The target is a KTSC domain-containing protein from Adhaeribacter.

Target sequence: MNLYDFFGNNHQQRASLVWEQGEFLTIRVSGEYSVCLYSMGNFFAEIWYRIVDNQVDFVRGFKSNALLEPYLELVDLSQIIR

Starting nanobody binder, numbered sequentially along its chain: QVQLQESGGGLVQAGGSLRLSCAASGSISSIFSTDWDRQAPGKQRELVATIYSDGEAYYADSVKGRFTISRDNAKNTVYLQMNSLKPEDTAVYYCNAYIRDLSGYNNEYWGQGTQVTVSS

Backbone model:
């Protein structure tokens, strides 16, 4: 699955795809959310869970290294990002 | 129904500034994030900047220190302040936002794009 195909899905469908096909990399906290980062092979995905009830509010896919910046100190992504 | 409208593009000399606006209107409950992407002729679309609902902002390396993304929640509008513009910044700029509508559905919405042309 490529990033374009991923965007053809709603957020619940994207979450299911990430849970089925994604490899968990790390987690961060952003305000009221736990944000889980996954590798999808050809792109990355984030699932934004509300801390209060673990509901999924937002799922995004991306290839840009700019969106990996929050994670650089949490996991050894520097070898990938160079 | 939700709609995104970009504005603020145009022709500017190198070293100049522009401010782009992405206004969201319609049946909006909340906005989770807004991105600015750009696409130059013959190039792939690239992320320029992103801002999340908590105010966290991230930038492509090529624009760090020159561009600033900001948000006005009262107007449901996101701005991209572009300073020290270079001819390499010439592109169509698109906004993309993740929005929860009043029916509770979370969707992506895209604007139609605004042209930025930087002359030397």
């Amino acid at each position: 699955m490529n990033l374009y195909d991923f965007f053809g899905n709603n957020h619940q469908q994207r979450a299911s795809l990430v849970w089925e096909q994604g490899e968990f990399l790390t987690i961060r906290v952003s305000g009221e959310y736990s944000v889980c980062l996954y590798s999808m092979g050809n792109f990355f995905a984030e699932i934004w869970y509300r801390i209060v009830d673990n509901q999924v509010d937002f799922v995004r896919g991306f290839k840009s290294n700019a969106l990996l910046e929050p994670y650089l100190e949490l996991v050894d992504l520097s070898q990938i990002i160079r | 129904q939700v709609q995104l409208q970009e504005s603020g593009g145009g022709l500017v000399q190198a070293g100049g500034s522009l401010r782009l606006s992405c206004a969201a209107s319609g049946s909006i409950s909340s906005i989770f994030s807004t991105d600015w992407d750009r696409q130059a002729p013959g190039k792939q679309r690239e992320l320029v900047a992103t801002i999340y609902s908590d105010g966290e902002a991230y930038y492509a390396d090529s624009v760090k220190g020159r561009f600033t993304i900001s948000r006005d929640n009262a107007k449901n509008t996101v701005y991209l302040q572009m300073n020290s513009l270079k001819p390499e910044d010439t592109a169509v700029y698109y906004c993309n936002a993740y929005i929860r509508d009043l029916s509770g559905y979370n969707n992506e919405y895209w604007g139609q794009g605004t042209q930025v042309t930087v002359s030397s």

Every structure here, and every gain or loss in binding, is computed rather than measured.

## Step 1: Two loops

Do S33L, N107T and E108W push the binder's predicted affinity up or down? Down. Binder E108, in CDR3, originally rests against target F7 and forms a salt bridge with target R14. Tryptophan cannot supply that charge, a plausible cause, since binder S33 only grazes the target and N107 has no lasting contact. The variant cannot be placed reliably, so the starting sequence remains the working design.

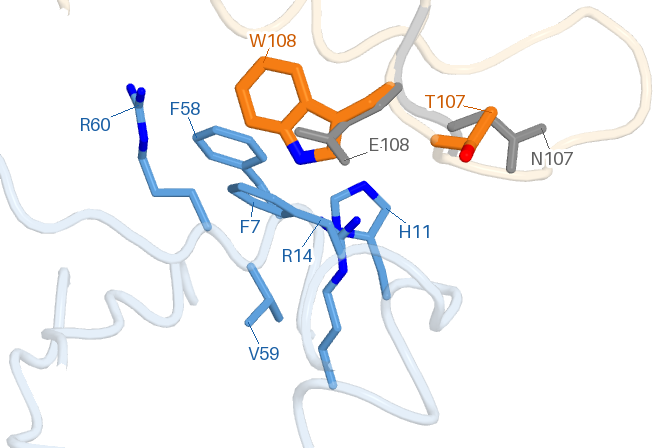
E108W and N107T on the earlier pose near target F7, H11 and R14, with old side chains gray, new ones orange and target residues blue. Each close-up shows one of several predicted models, with close polar atoms joined by dashes; the description keeps to bonds found in a majority of the models.

## Step 2: Serine to phenylalanine

Assume S33F and L102A are introduced. Is binding predicted to drop? No, it is predicted to rise sharply. In CDR1, the new phenylalanine packs against target F58 and R60, which serine hardly reached, and binder T50 gains a hydrogen bond to that arginine. Binder position 102 has no stable contact either way, so the ring is the likelier contributor. Both substitutions enter the working design.

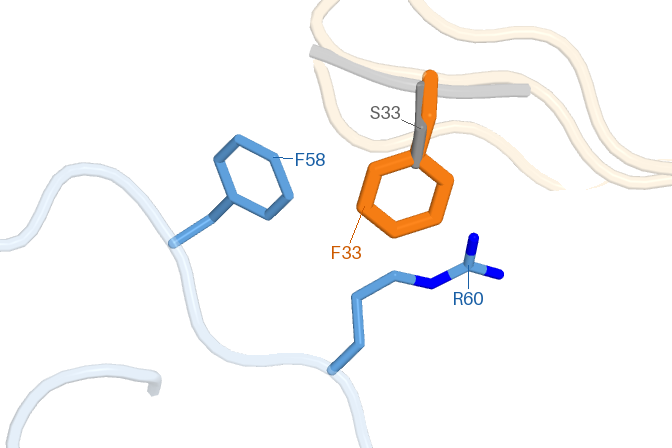
S33F beside target F58 and R60.

## Step 3: Two CDR2 tyrosines

Are Y52R and Y58S likely to improve, impair or maintain binding? The prediction is severe impairment. Binder Y52 lies against target W48, F58 and R60 and hydrogen-bonds to the arginine, while binder Y58 covers target L67, E69 and P70. The variant has no dependable pose, perhaps because it loses two rings and brings a positive charge toward target R60.

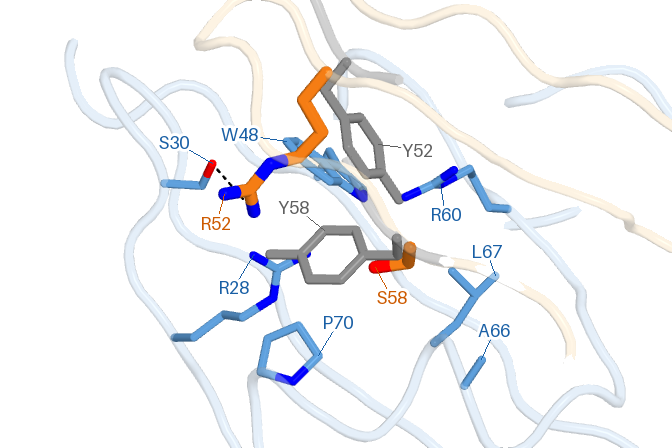
Y52R and Y58S with target W48, R60, L67 and P70.

## Step 4: Glutamine and leucine

Is the F33Q, Y52L variant better, worse or the same as the working design? Far worse in predicted binding. Both original rings press on target F58 and R60, and flat aromatic faces generally suit phenylalanine and arginine. Glutamine and leucine probably match them less well, though their contacts remain uncertain.

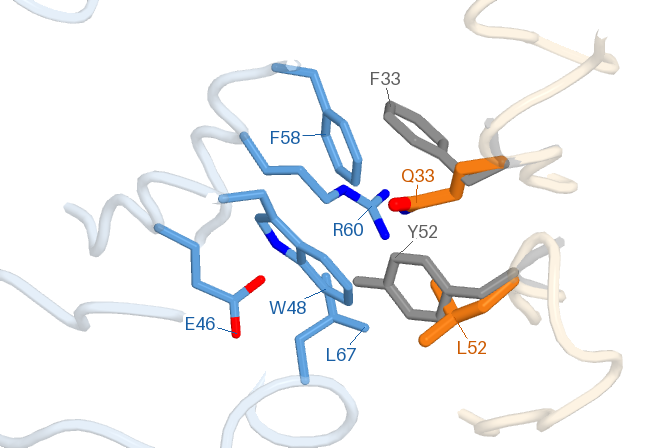
Y52L and F33Q on the earlier pose, near target W48, F58 and R60.

## Step 5: Around target F58

Would you expect F32Y, F33N and Y98W to loosen the binder's hold? Yes, the modelled hold loosens greatly. All three original side chains touch target F58, with binder F32 also reaching target D57 and binder Y98 reaching target H11. Removing one ring while enlarging two may upset this cluster, but no trustworthy pose emerges to show how.

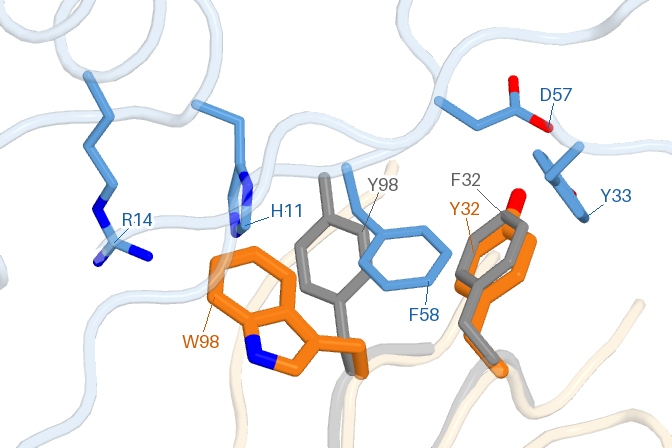
Y98W and F32Y on the earlier pose, near target H11, D57 and F58.

## Step 6: Smaller side chains

Do F32N, T50G and Y58F strengthen binding? No, predicted binding weakens, and the nanobody sits differently. Binder residue 32 moves from target D57 and F58 to Y4 and F7. Binder residue 58 leaves the target's helical L67, E69 and P70 for its strand residues Y33, W48, D57 and F58. Glycine also gives up binder T50's hydrogen bond to target R60, which may encourage the shift.

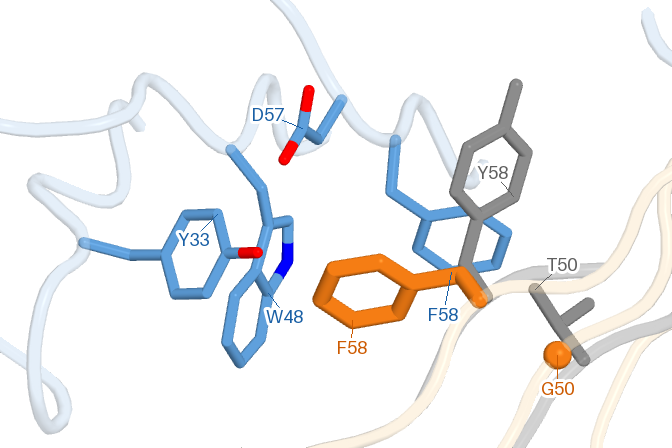
Y58F and T50G near target Y33, W48, D57 and F58, with the old binder laid onto the new pose.

## Step 7: A hydroxyl and a charge

Which way do you think F33Y and Y52R move predicted affinity? Far down, with no reliable placement. Both positions normally contact target F58 and R60. As in step 3, arginine may be repelled by target R60, so this says little about tyrosine at binder position 33.

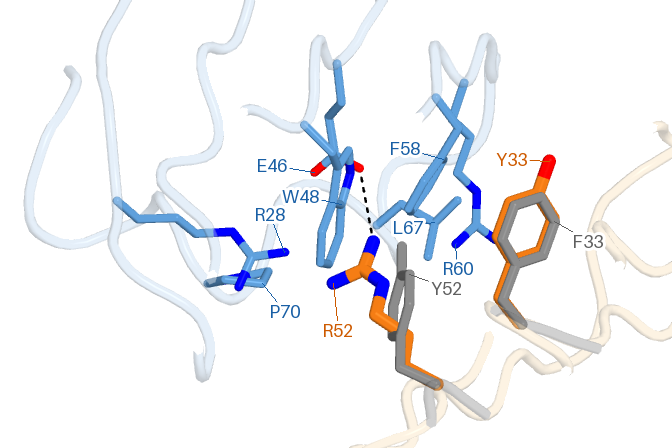
Y52R and F33Y among target W48, F58 and R60.

## Step 8: Rings along CDR2

Suppose T50Y, Y52F and Y59W are made. Is binding predicted to drop? Yes, steeply. Binder T50 and Y52 both hydrogen-bond to target R60, whereas binder Y59 merely brushes target A66. Phenylalanine lacks the hydroxyl, and tyrosine at 50 may crowd the site, although the new arrangement is unresolved.

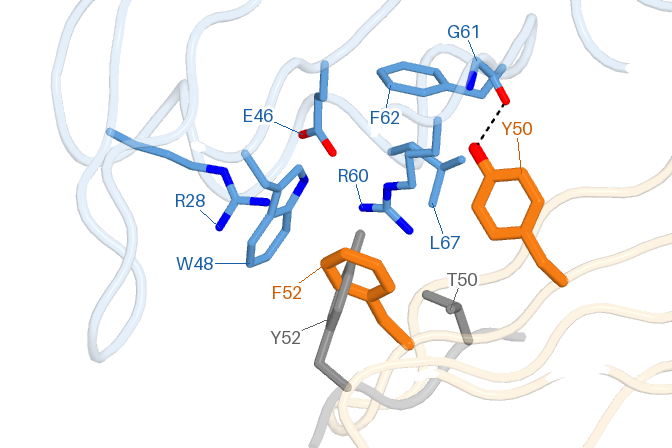
Y52F and T50Y with target W48, R60 and L67.

## Step 9: Histidine and aspartate

Estimate whether Y52H with N106D improves, impairs or maintains binding: which is it? It likely impairs binding heavily, and the prediction settles on no clear pose. Histidine is shorter than tyrosine and may not span target W48 and R60. Binder N106 only skims target D57, but aspartate there could set two negative charges together.

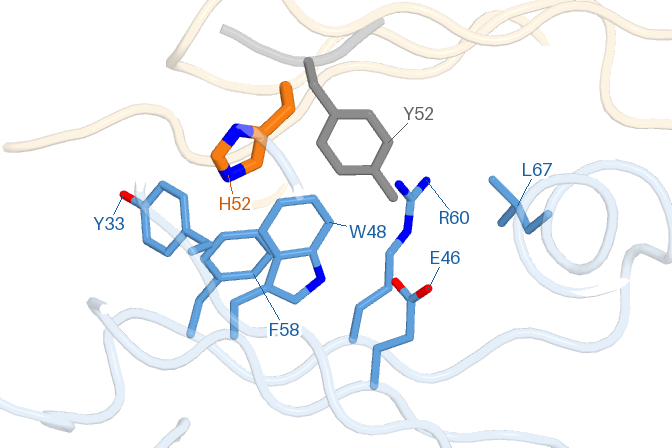
Y52H near target W48, F58 and R60.

## Step 10: Charge in CDR2

Can you tell whether Y52R with D54S is better, worse or the same as the working design? Predicted binding is much worse, with no convincing pose. Binder D54 has only a glancing contact with target S30, so suspicion again falls on replacing the tyrosine's ring and hydrogen bond with a positive charge beside target R60.

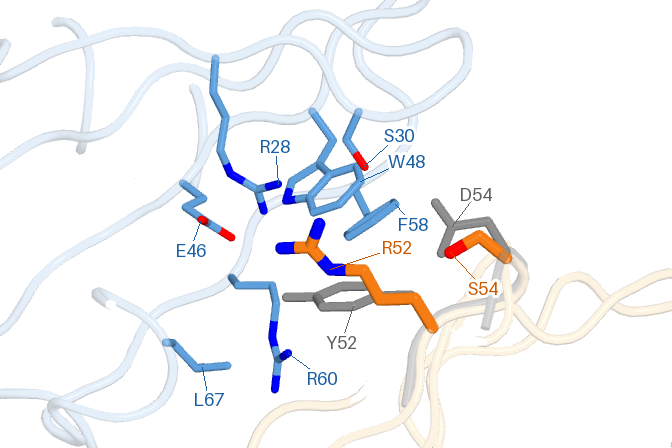
Y52R and D54S on the earlier pose, near target S30, W48 and R60.

## Step 11: Tryptophan and two acids

Should F32E, F33W and E108D loosen the hold on the target? No, they are predicted to tighten it. The broader ring of binder W33 keeps target F58 and R60 and adds W48. Binder E32 trades target D57 for Y33 while retaining F58, and the shorter binder D108 keeps the salt bridge to target R14 while adding a hydrogen bond to target H11.

Elsewhere, binder R100 and N106 gain hydrogen bonds to target Y33 and D57 respectively. Binder Y52 stops packing against target F58 and R60, and binder E56 loses its salt bridge to target R28. The gains apparently outweigh the losses, and all three substitutions are kept, with none tested alone.

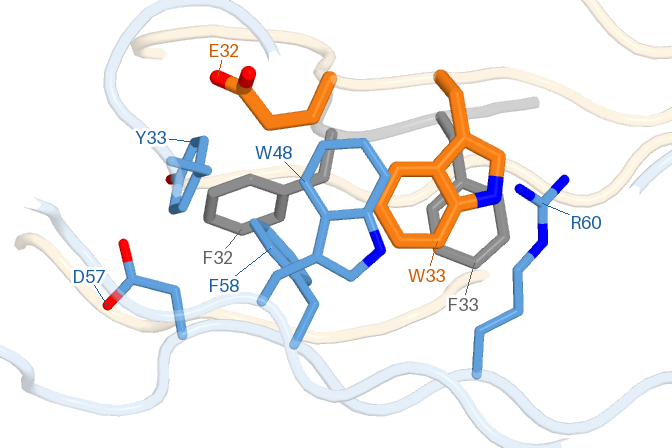
F32E and F33W with target Y33, W48, F58 and R60.

## Step 12: Threonine and glycine

Do E56T and D101G strengthen binding? Yes, predicted binding improves, and both join the working design. Neither position holds a steady contact before or after, so direct contacts do not explain it. Binder framework residue R45 now leans on target Y4, while binder N106 loses its packing with target D57.

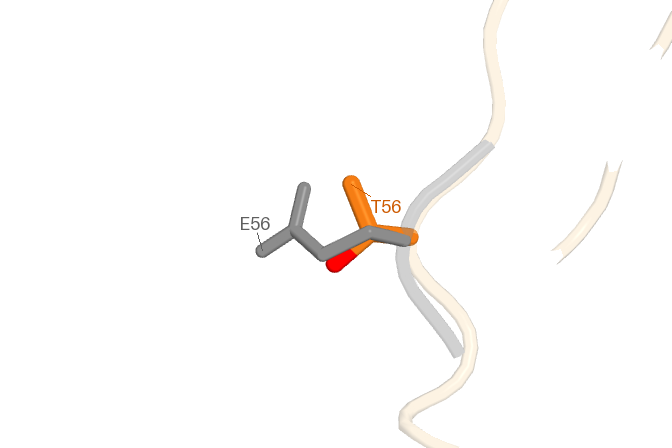
E56T, with no target residue close enough to draw.

## Step 13: Positions 52 and 58

In your view, do Y52W and Y58R send predicted affinity up or down? A long way down. Binder Y52 now touches target W48 and hydrogen-bonds to target R60, and binder Y58 rests on target A66, E69 and P70. Tryptophan may be too bulky, and arginine may cover that helix poorly despite the nearby glutamate. The variant's pose is too uncertain to tell.

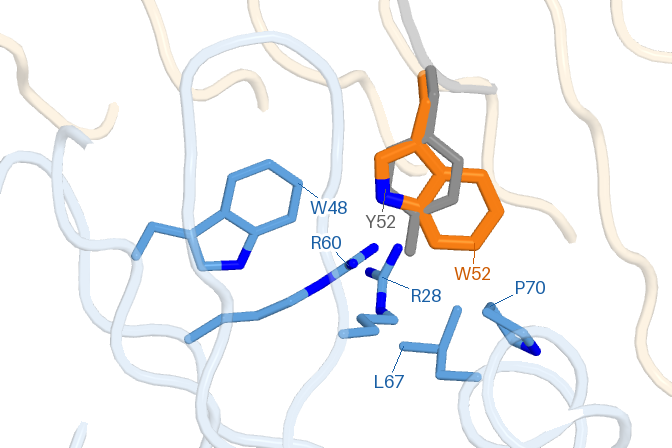
Y52W on the earlier pose, near target W48 and R60.

## Step 14: Two phenylalanines

If W33F and R100F are introduced, is binding predicted to drop? Yes, substantially. Binder residue 33 keeps target F58 and R60 but loses W48. Binder residue 100 sheds a like-charge encounter with target R50, yet shifts from target F58 to D57, an unpromising partner for a nonpolar ring. Binder R45 also stops packing against target Y4. A new hydrogen bond from binder E32 to target Y33 seemingly cannot compensate.

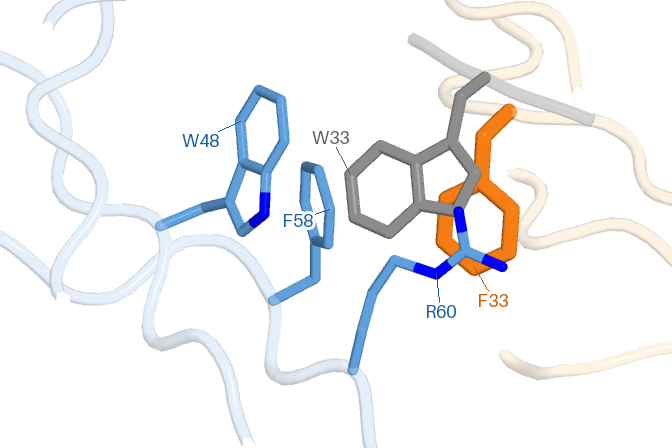
W33F beside target W48, F58 and R60.

## Step 15: Positions 32, 33 and 108

What is your estimate for E32Y, W33S and D108E: improved, impaired or maintained binding? Greatly impaired, by prediction, and without a credible pose. Serine is probably too small to replace tryptophan across target W48, F58 and R60. The other substitutions may disturb binder E32's contact with target F58 and binder D108's hydrogen bonds to target H11.

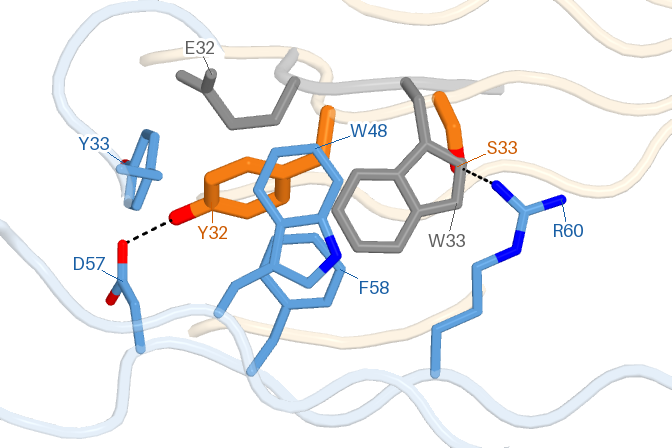
E32Y and W33S with target Y33, W48, F58 and R60.

## Step 16: Around target R60

Is the D35W, Y52E variant better, worse or level with the working design? Its computed binding is far worse. Target R60 loses its salt-bridge partner, binder D35, and a hydrogen-bond partner, binder Y52. Glutamate could in principle pair with the arginine, but no reliable structure supports that.

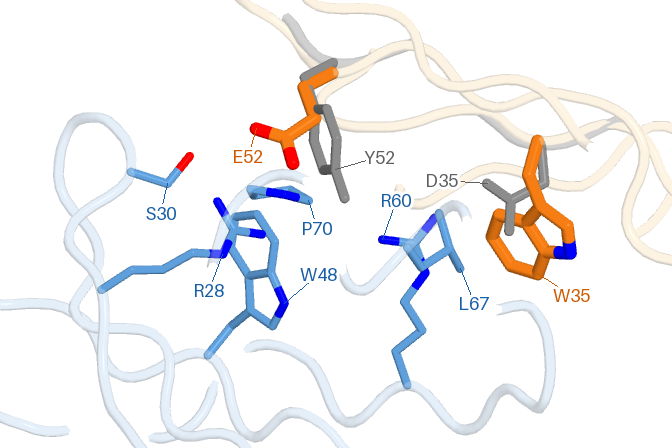
Y52E and D35W on the earlier pose, near target W48 and R60.

## Step 17: Glutamate and phenylalanine

Would you expect T50E and I99F to loosen the binder's grip? Yes, the predicted grip is much looser, and the pose is uncertain. Compact binder T50 hydrogen-bonds to target R60 while touching target L67, a spot that may not accommodate a longer, charged side chain. Binder I99 scarcely meets target F58, and a ring there could also disturb CDR3.

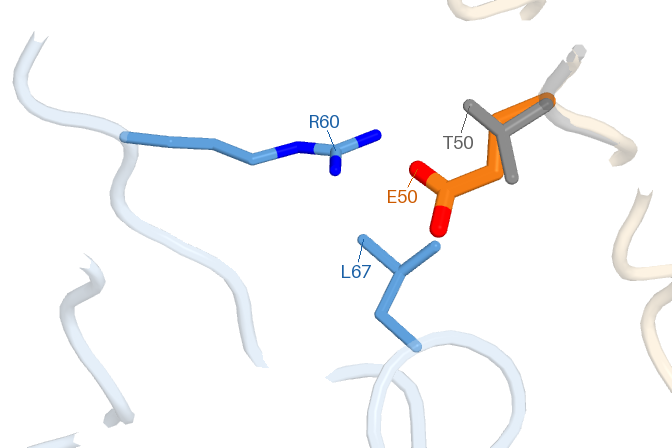
T50E on the earlier pose, near target R60 and L67.

## What the predictions favor

The best design is the one from step 12, with far better predicted binding than the start and a confidently modelled interface. It carries F32E, S33W, E56T, D101G, L102A and E108D.

Final sequence: QVQLQESGGGLVQAGGSLRLSCAASGSISSIEWTDWDRQAPGKQRELVATIYSDGTAYYADSVKGRFTISRDNAKNTVYLQMNSLKPEDTAVYYCNAYIRGASGYNNDYWGQGTQVTVSS

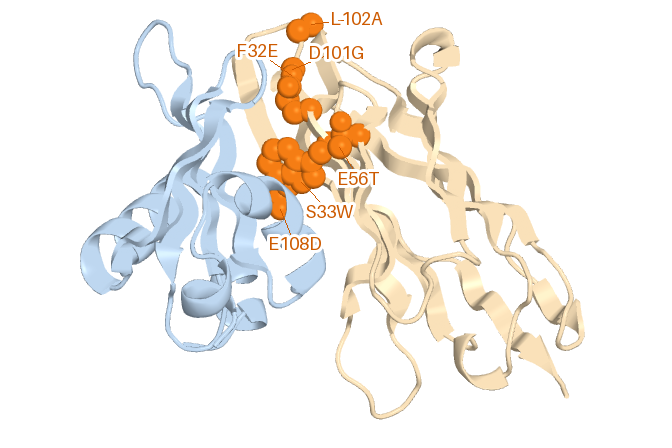
The final complex, with the target pale blue, the binder pale orange and side chains that differ from the start as orange spheres.

Because substitutions always came in groups, preferences at single positions are inferences. The predictions favor aromatic cover for the target's W48, F58 and R60: a large ring at binder position 33, preferably tryptophan, with tyrosines at 52 and 98. Target R60 also takes polar partners, a salt bridge from binder D35 and hydrogen bonds from binder T50 and Y52.

Around that core, they favor an acid at binder position 108 for target H11 and R14, binder R100 and N106 near target F58, and binder L47, Y58 and K64 along the target's stretch from S64 to P70. They argue against small or polar nonaromatic residues at binder position 33, against glycine or larger side chains at 50, and against replacing Y52, since every variant lacking it is predicted to bind far worse.